# Mutations in an antibody Fv modelled against a DUF4242 domain-containing protein

The target is a DUF4242 domain-containing protein from Chloroflexota.

Target sequence: MARFIVVHKAPFTEEELIARAKAAPSYMPEGVSWRCSYCDFASSRHFCEWEAPDEKVLKRVLTFTQTPFETIHRVRRMDAVKAEFEK

Starting Fv, numbered sequentially along each chain: VH: EVQLVESGGGVVQPGGSLRLSCVASGFTDNIYSSNWVRQAPGKGLEWVAFVDFDNDEKYYAESVRGRFTISRDDSKNTVFLQMDSLRPEDTAIYYCAKQQLIIYSGYFGLALLHWGQGTLVTVSS VL: QSALTQPASVSGSPGQSITISCTGTSSDVRALVFVSWYRQHPGEAPKAIIFDVSRRPSGISNRFSGSKFGNTASLTISGLQAEDEADYYCAAHDLNIEWLFGGGTKVTVL

The predicted pose of the binder on its target:
């Protein structure tokens, strides 16, 4: 299981993102989850945190849902307050 | 309104090639992943190929993998199906269909909402 | 064989309601989340009449309704009319980025 940041440059509205989040449980495969997003509506750039087995599986889900993406980054989360990496 | 017009169908011998085109008009959004769906005479619908609207991801039915190639030219709002090594069982009407994402009042759906009229491909000796 | 299973034919009299079933394999249960239905009159292209299991595109009569229970989706046509005589296909979009179609159901209005 890996953590990813997906960067989208797309004109998502708040309504669209809420609808996508509400629908996700009905189609998301086991081991893939959309965890949270940091949304910059002014520039139409959104930074979405995902969990998935690998980038190939994540890309299939993004394609299946017609979700445009600019980049996909495999990441580790570092908690600056605790000064530690998330396990 | 979105309209899809297929062309390039015809009669060809086994082992031959054809190139189908699907020209779209009335595009007002970026949600337009394209599919080819075929229907043999007297038979049901069979999905053939898919190309994603954004990242050019392509997928094919097993029956055509390695013989057919889907592509797009966004500058002309056109999707192509290159069909090589044609067989008699490829005889069908070939439809271009737009896969549309529908988001409405908290609902999220995918459907083939727009279809062209189809173009006939006949593969016979 | 991962095709969606539909009855070959269904018939009814004018004014009756009929139901067409669409059953996926047990391994494709999630593929039935995005079920759509297409009507095809002879010599015409398919037309979407139901998407997302139960929703109707603009211009489609409310006589058409859809539902899903378990691994089976259903299309119901109420107030059956002669113009409803056509072939009907269910479809689902699976996670392998392909559309799965049922074999089609010929509806006959008696």
């Amino acid at each position: 299981m890996a953590r990813f940041i997906v960067v989208h440059k797309a004109p998502f509205t708040e309504e669209e993102l809420i609808a996508r989040a509400k629908a996700a449980p009905s189609y998301m495969p086991e081991g893939v989850s959309w965890r949270c997003s940091y949304c910059d509506f002014a520039s139409s750039r959104h930074f979405c945190e995902w969990e998935a087995p690998d980038e190939k599986v994540l890309k299939r889900v993004l394609t299946f849902t017609q979700t445009p993406f600019e980049t996909i980054h495999r990441v580790r989360r570092m908690d600056a307050v605790k000064a530690e990496f998330e396990k | 309104e979105v309209q899809l017009v297929e062309s390039g169908g015809g009669v060809v011998q086994p082992g031959g090639s054809l190139r189908l085109s699907c020209v779209a008009s009335g595009f007002t959004d970026n949600i337009y992943s394209s599919n080819w769906v075929r229907q043999a005479p007297g038979k049901g619908l069979e999905w053939v190929a898919f190309v994603d609207f954004d990242n050019d991801e392509k997928y094919y039915a097993e029956s055509v993998r390695g013989r057919f190639t889907i592509s797009r030219d966004d500058s002309k709002n056109t999707v192509f199906l290159q069909m090589d090594s044609l067989r008699p069982e490829d005889t069908a009407i070939y439809y271009c269909a737009k896969q549309q994402l529908i988001i409405y009042s908290g609902y999220f759906g995918l459907a083939l909402l727009h279809w062209g009229q189809g173009t006939l491909v006949t593969v016979s000796s | 064989q991962s095709a969606l299973t539909q009855p070959a034919s269904v018939s009814g009299s004018p004014g009756q309601s009929i139901t067409i079933s669409c059953t996926g394999t047990s391994s494709d249960v999630r593929a039935l989340v995005f079920v759509s239905w297409y009507r095809q009159h002879p010599g015409e292209a398919p037309k979407a009449i139901i998407f997302d299991v139960s929703r109707r595109p603009s211009g489609i009569s409310n006589r058409f309704s859809g539902s899903k229970f378990g691994n089976t989706a259903s299309l119901t046509i109420s107030g059956l009319q002669a113009e409803d005589e056509a072939d009907y296909y269910c479809a689902a979009h699976d996670l392998n980025i392909e559309w799965l179609f049922g074999g089609g159901t010929k509806v006959t209005v008696l």

Nothing here is measured in a laboratory: all structures and effects are computed predictions.

## 1. VH N55T/Y59I, VL I97F

With VH N55T/Y59I and VL I97F, predicted affinity falls sharply from the starting design. Originally, VH N55 hydrogen-bonds to the backbone of target F69, VH Y59 lies against target R60 and T63, and VL I97 meets target F64. The candidate has no reliable modelled pose, so its new contacts are unknown.

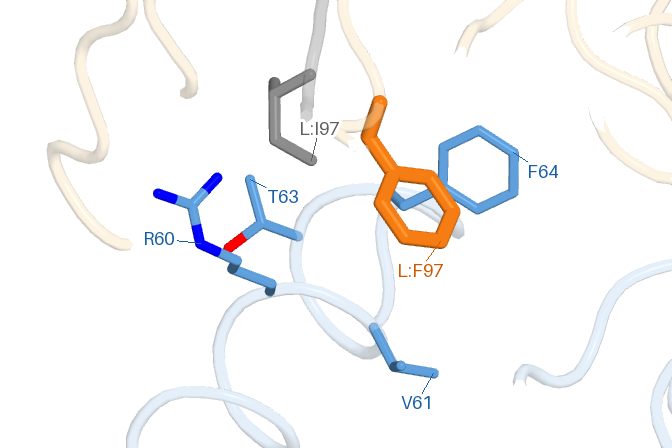
VL I97F, overlaid on the earlier pose near target R60, V61, T63 and F64, with the old side chain gray, the new one orange and the target blue. Each close-up shows one of several predicted models, with close polar atoms joined by dashes; a bond that most other predictions lack is treated as absent in the text.

## 2. VH F50L/L101N

VH F50L/L101N also brings a large fall in predicted affinity. In the running best, VH F50 in CDR-H2 rests on target T63, and VH L101 in CDR-H3 on target Q66. Removing a ring and making a nonpolar position polar could each disturb packing, but no dependable pose emerges to show how.

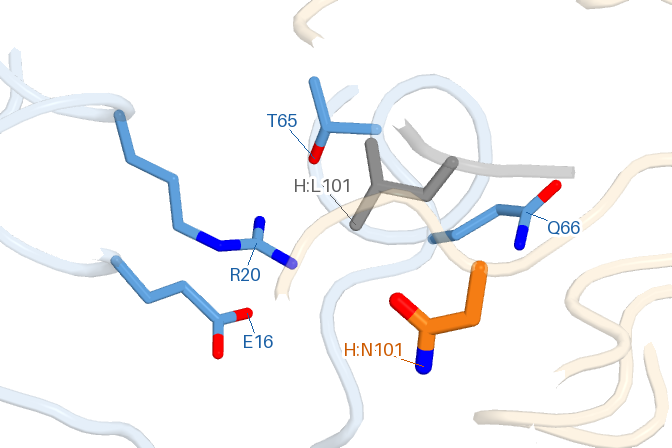
VH L101N, overlaid on the earlier pose near target E16, R20, T65 and Q66.

## 3. VL R30L/L95I

VL R30L/L95I leaves predicted affinity essentially unchanged. VL position 30 loses its hydrogen bond to the backbone of target M28, while VL I95 extends the old contact with target P29 to V61 and F64. Either the bond matters little or the added nonpolar packing offsets it. The starting design remains the running best.

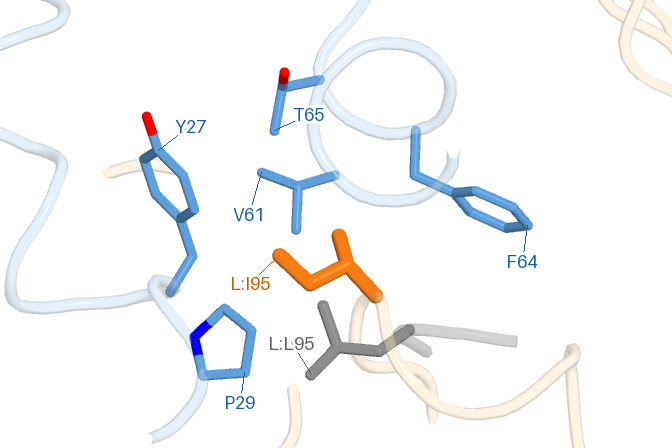
VL L95I beside target Y27, P29, V61, F64 and T65.

## 4. VH F53P/S105R

Predicted affinity falls with VH F53P/S105R. Neither position holds a steady target contact before or after. Nearby, VH D52 gains a hydrogen bond to target T63 while VH F50 loses its packing there. Proline may reshape CDR-H2, an indirect effect that the contacts cannot confirm.

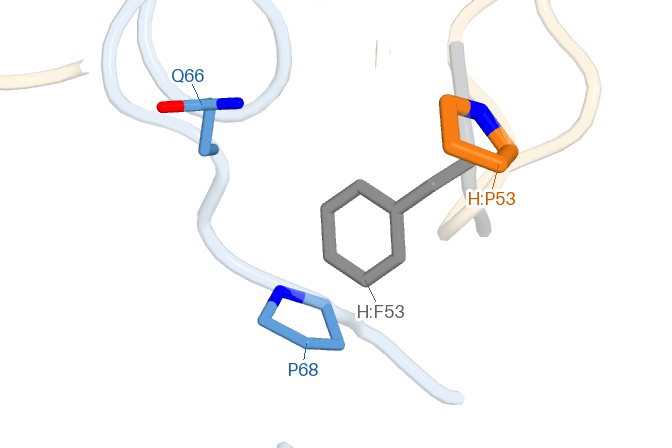
VH F53P beside target Q66 and P68.

## 5. VH D52Y/F53L

VH D52Y/F53L lowers predicted affinity. VH Y52 keeps the contact with target T63, adds Q66, and hydrogen-bonds to the backbone of Q66 and T67. VH S33 also gains a bond to target Q66, and VH L53 stays clear of the target. However, VH N55 loses its hold on target F69, suggesting that the new contacts come at the cost of the loop's fit.

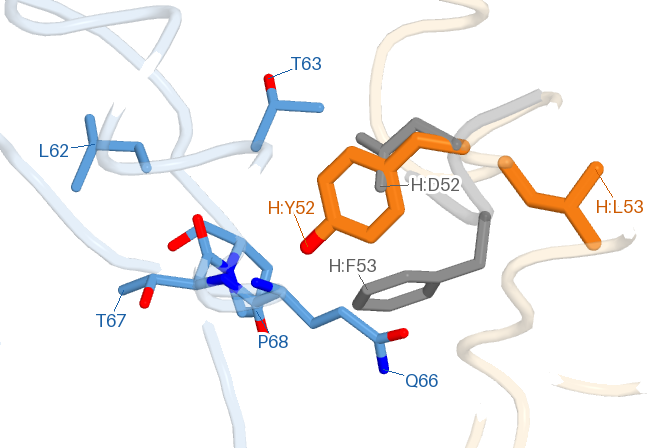
VH D52Y/F53L beside target L62, T63, Q66, T67 and P68.

## 6. VH F50R/D52I, VL R30Y

For VH F50R/D52I with VL R30Y, predicted affinity falls steeply, and no trustworthy pose results. The mutations replace VH F50 and D52, both against target T63, and VL R30, which bonds to target M28. Both candidates lacking VH F50 lose their pose, hinting that the ring matters, though neither tests it alone.

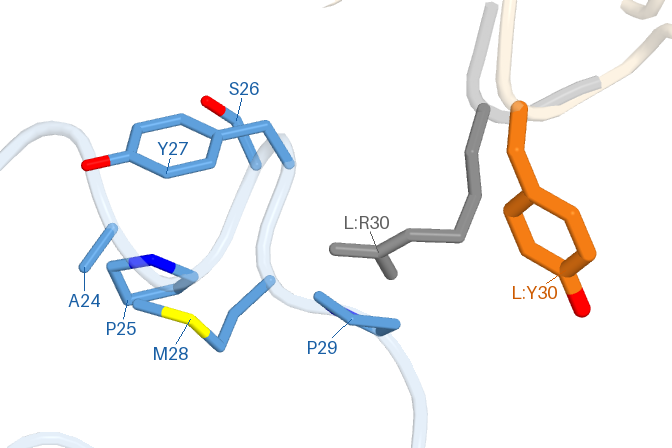
VL R30Y, overlaid on the earlier pose near target A24, P25, S26, Y27, M28 and P29.

## 7. VH D52S/D54F, VL H93W

Predicted affinity rises with VH D52S/D54F and VL H93W, which become part of the running best. Where VH D54 met only target P68, F54 spreads across T63, Q66, T67, P68 and F69. VH S52 only grazes target T63, VH N55 stops packing on target F69, and VL W93 keeps the contact with target F64. Replacing a charge with a broad nonpolar ring plausibly suits this uncharged surface, but the mutations share the credit.

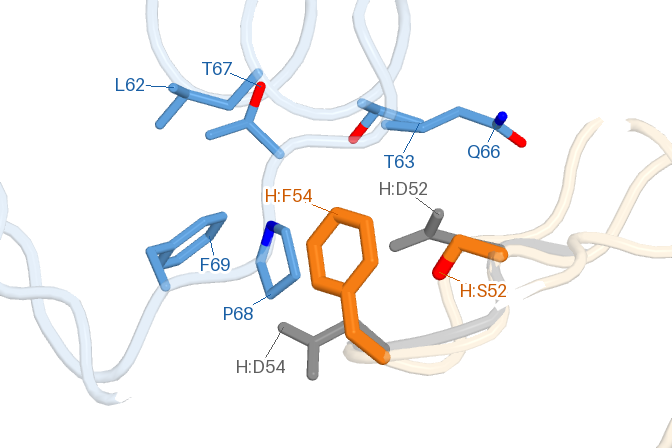
VH D52S/D54F beside target L62, T63, Q66, T67, P68 and F69.

## 8. VH F108Y, VL D94P

Against the new running best, VH F108Y with VL D94P lowers predicted affinity. VH Y108 retains target R20, Y27 and T65, adds A23, and hydrogen-bonds to the T65 backbone. VL position 94 goes from no steady contact to brushing target F64. These gains do not explain the fall; burying a hydroxyl or constraining CDR-L3 with proline may carry a cost.

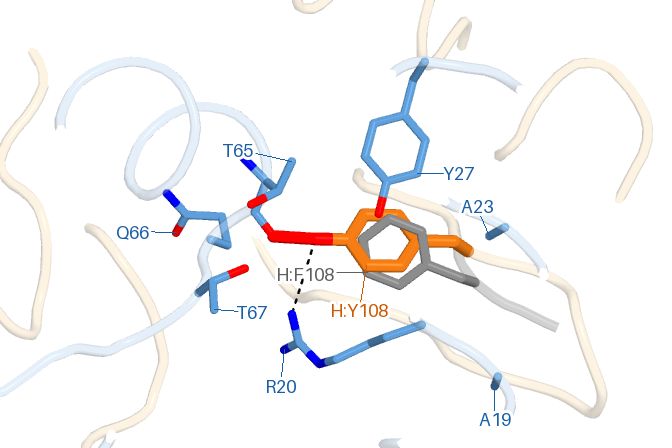
VH F108Y beside target A19, R20, A23, Y27, T65, Q66 and T67.

## 9. VL F34Y/D94W

Predicted affinity holds level with VL F34Y/D94W, and neither mutation is kept. VL Y34 lies against target Y27 and F64 just as phenylalanine does, so either ring appears to serve. VL W94, despite its size, only skims target F64.

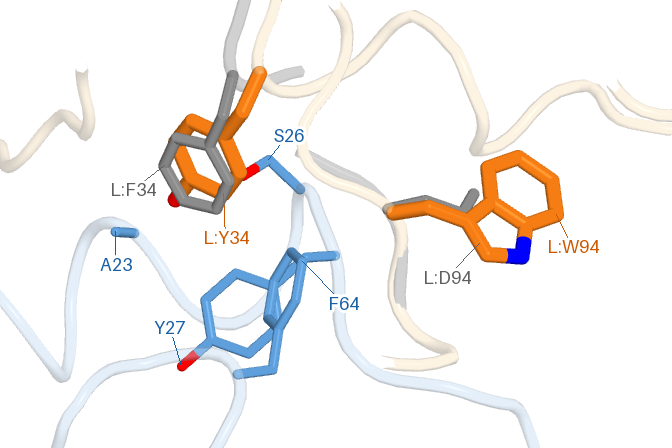
VL F34Y/D94W beside target A23, S26, Y27 and F64.

## 10. VH S33D/F53I, VL I97Y

VH S33D/F53I with VL I97Y produces a steep fall in predicted affinity. VH D33 preserves the hydrogen bond to target Q66, and VL Y97 adds target P29 and V61 to R60 and F64. But VH positions 53 and 110 lose target Q66, and VH F54 loses target T67 and F69. Poorer packing along this target loop may outweigh the VL gains.

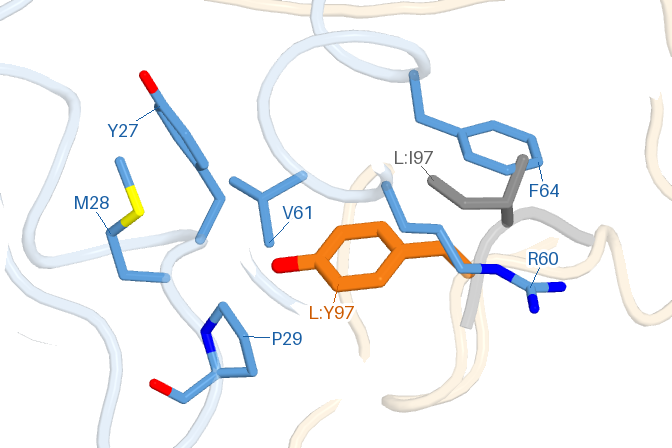
VL I97Y near target Y27, M28, P29, R60, V61 and F64, with the old binder overlaid on the new pose.

## 11. VL V33A/D94G

VL V33A/D94G makes no appreciable difference to predicted affinity and is not retained. The smaller VL A33 trades target Y27 for S26, VL G94 brushes target F64, and VH F108 picks up target A19. Both mutated positions seem able to do without a larger side chain.

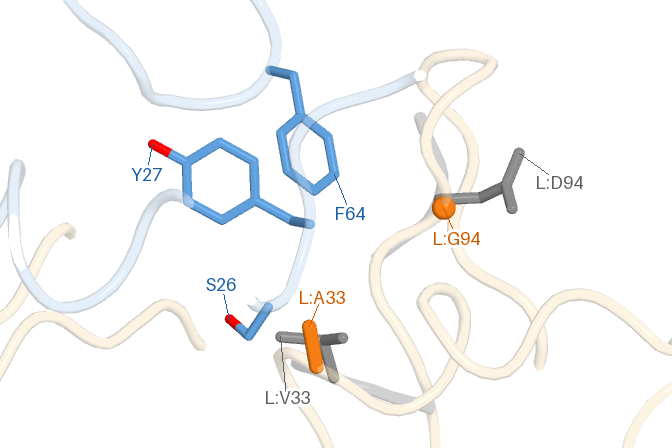
VL V33A/D94G beside target S26, Y27 and F64.

## 12. VH F53Y/Y104I

With VH F53Y/Y104I, predicted affinity stays about the same, as does the running best. VH position 53 eases from packing on target Q66 to light contact with Q66 and P68, while VH position 104 has no steady contact in either form. This is the only replacement of VH F53 so far without a fall, perhaps because it keeps a ring.

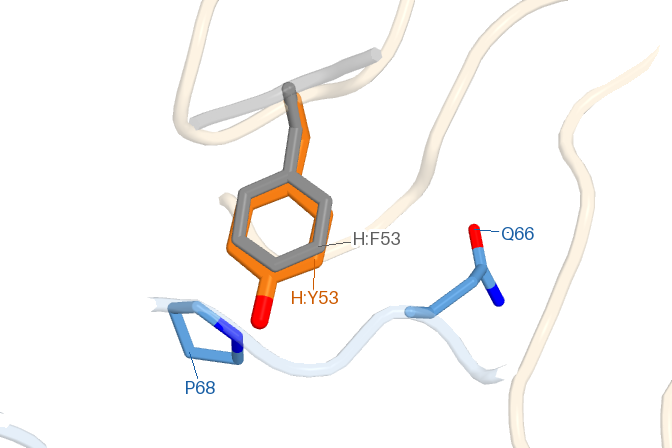
VH F53Y beside target Q66 and P68.

## 13. VH L101V/Y107S

Predicted affinity is little changed by VH L101V/Y107S, so neither is adopted. VH L101 only grazes target R20, T65 and Q66, whereas V101 settles against Q66. VH Q99 gains a backbone hydrogen bond with that glutamine as VH L110 loses contact, possibly an even exchange. VH position 107 skims target A19 either way.

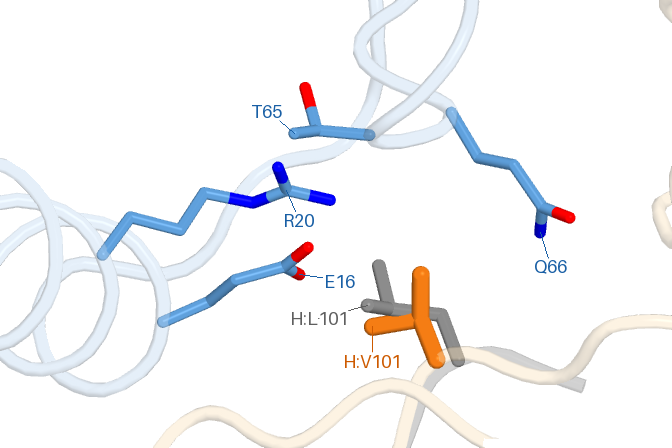
VH L101V beside target E16, R20, T65 and Q66.

## 14. VH L101A/Y107R

VH L101A/Y107R raises predicted affinity, and both mutations join the running best. VH A101 retains only a faint contact with target Q66, and VH R107 reaches lightly beyond target A19 to A23 and S26. VL R30 loses its bond to target M28. Such marginal contacts do not explain the rise, though less bulk at VH 101 might let CDR-H3 sit better.

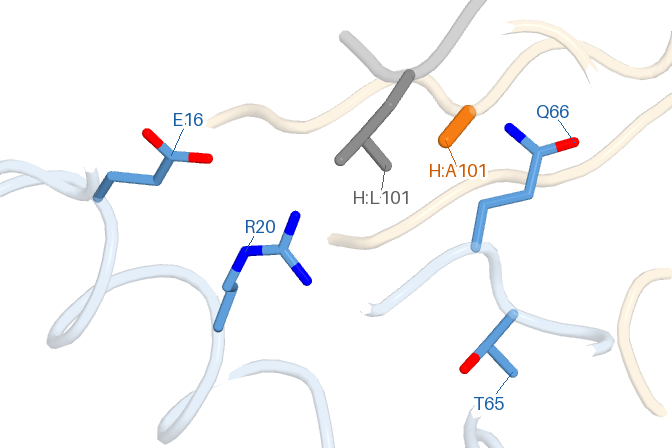
VH L101A beside target E16, R20, T65 and Q66.

## 15. VH S33A/G106L, VL N96Y

Predicted affinity falls far below the running best with VH S33A/G106L and VL N96Y. VH A33 keeps its backbone bond with target Q66, but VH L106 brushes only target A23, where glycine also reached A19 and K22. VL Y96 gives up a backbone hydrogen bond with target R60 and just reaches V57. VH N55 loses its bond to target T63, and a new salt bridge from VH E57 to target K59 apparently cannot compensate.

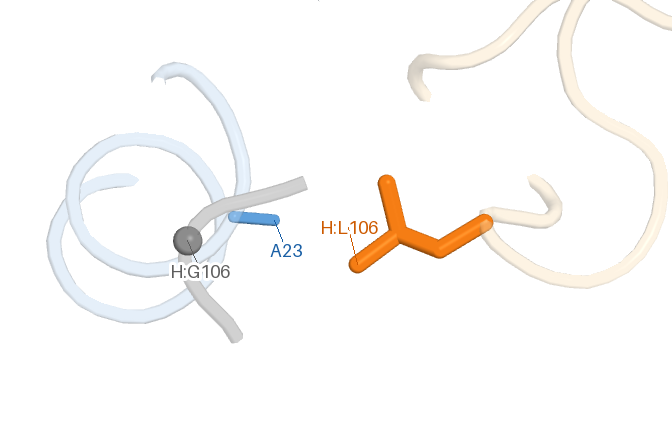
VH G106L near target A23, with the old binder overlaid on the new pose.

## 16. VH A101Y/R107A, VL I97Y

A large fall in predicted affinity follows VH A101Y/R107A with VL I97Y. VH Y101 gains only glancing contacts with target E16 and R20, and VH A107 retreats to target A19. VL Y97 shifts from the edge of target R60 onto P29 and V61, while VL F34 loses target F64. Every candidate with a ring at VL 97 fares much worse, possibly through crowding, although other mutations always accompany it.

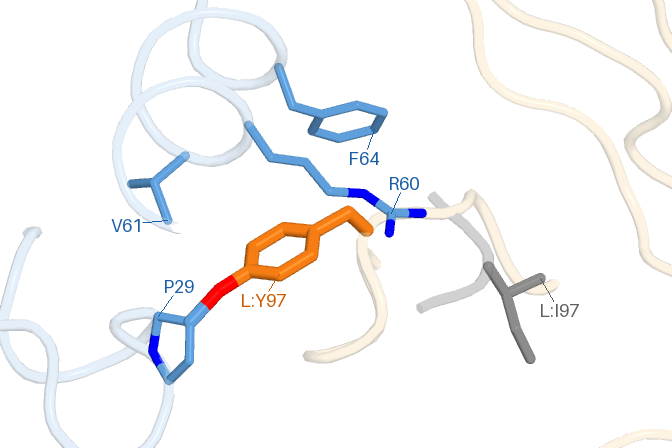
VL I97Y near target P29, R60, V61 and F64, with the old binder overlaid on the new pose.

## 17. VH Y59T/A101Q

VH Y59T/A101Q leaves predicted affinity roughly level and is not carried forward. VH T59 loses the tyrosine's packing on target R60 and T63, and VH F54 loses target F69. VH Q101 forms a hydrogen bond to target R20, which may balance these losses and suggests that this position need not be small.

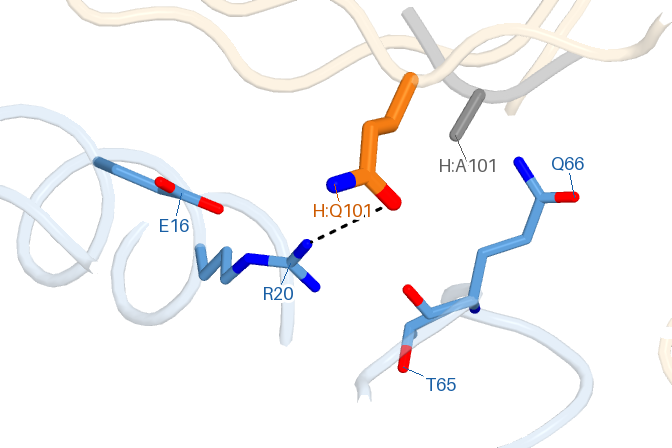
VH A101Q beside target E16, R20, T65 and Q66.

## 18. VH N55F/Q100L

Under VH N55F/Q100L, predicted affinity falls sharply. VH F55 packs against target F69 and E70 but cannot make the asparagine's hydrogen bond to T63. VH position 100 grazes target Q66 as before. Again, VL F34 loses target F64 and the salt bridge from VH E57 to target K59 appears, perhaps marking a less favorable seating of the Fv.

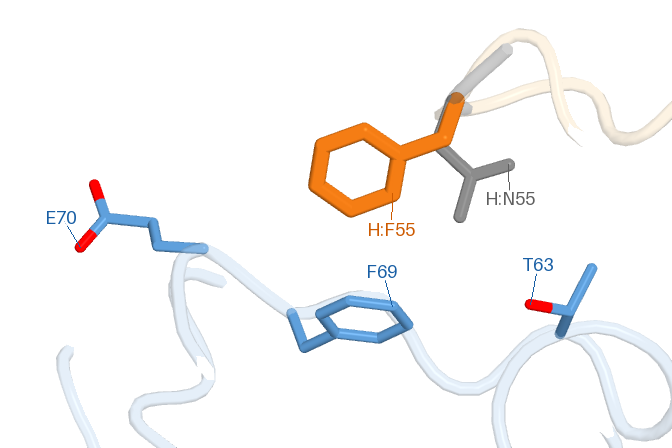
VH N55F beside target T63, F69 and E70.

## Final design and target preferences

The best design overall is candidate 14, carrying VH D52S/D54F/L101A/Y107R and VL H93W. Its modelled interface is confident, and its predicted affinity is far above that of the starting design.

Final sequences: VH: EVQLVESGGGVVQPGGSLRLSCVASGFTDNIYSSNWVRQAPGKGLEWVAFVSFFNDEKYYAESVRGRFTISRDDSKNTVFLQMDSLRPEDTAIYYCAKQQAIIYSGRFGLALLHWGQGTLVTVSS VL: QSALTQPASVSGSPGQSITISCTGTSSDVRALVFVSWYRQHPGEAPKAIIFDVSRRPSGISNRFSGSKFGNTASLTISGLQAEDEADYYCAAWDLNIEWLFGGGTKVTVL

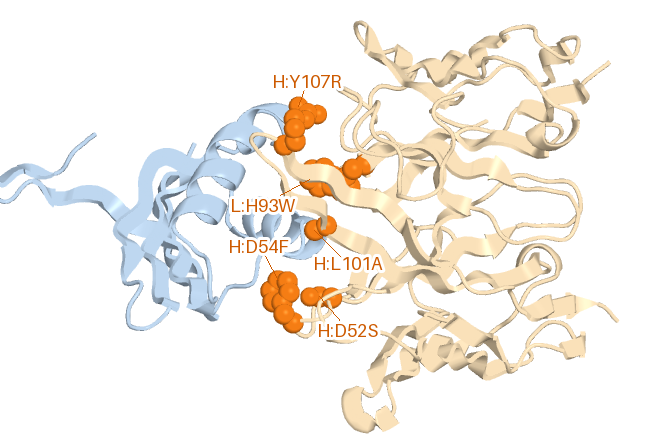
The final complex, with the target pale blue, the binder pale orange and side chains that differ from the start as orange spheres.

The predictions favor aromatic cover over target T63 to F69 and the neighboring Y27. VH F54 spans target T63 and the Q66 to F69 loop, beside a small serine at VH 52. VH F50 and VL F34, W93 and W99 surround target F64, while VH F108 and VL F34 meet target Y27 and T65.

Polar groups complete the modelled interface. Target Q66 hydrogen-bonds with VH I31, S33 and Q99, and target T63 with VH N55. Target R60 makes backbone hydrogen bonds with VL L95 and N96 and a salt bridge with VL E98. Alanine at VH 101 with arginine at VH 107 is favored despite little direct contact.

The predictions disfavor candidates that replace VH S33, F50 or N55, remove the ring at VH 53, or put a ring at VL 97, although none of these changes is tested alone. They favor preserving the fit around target T63, F64 and Q66 over adding contacts at its expense.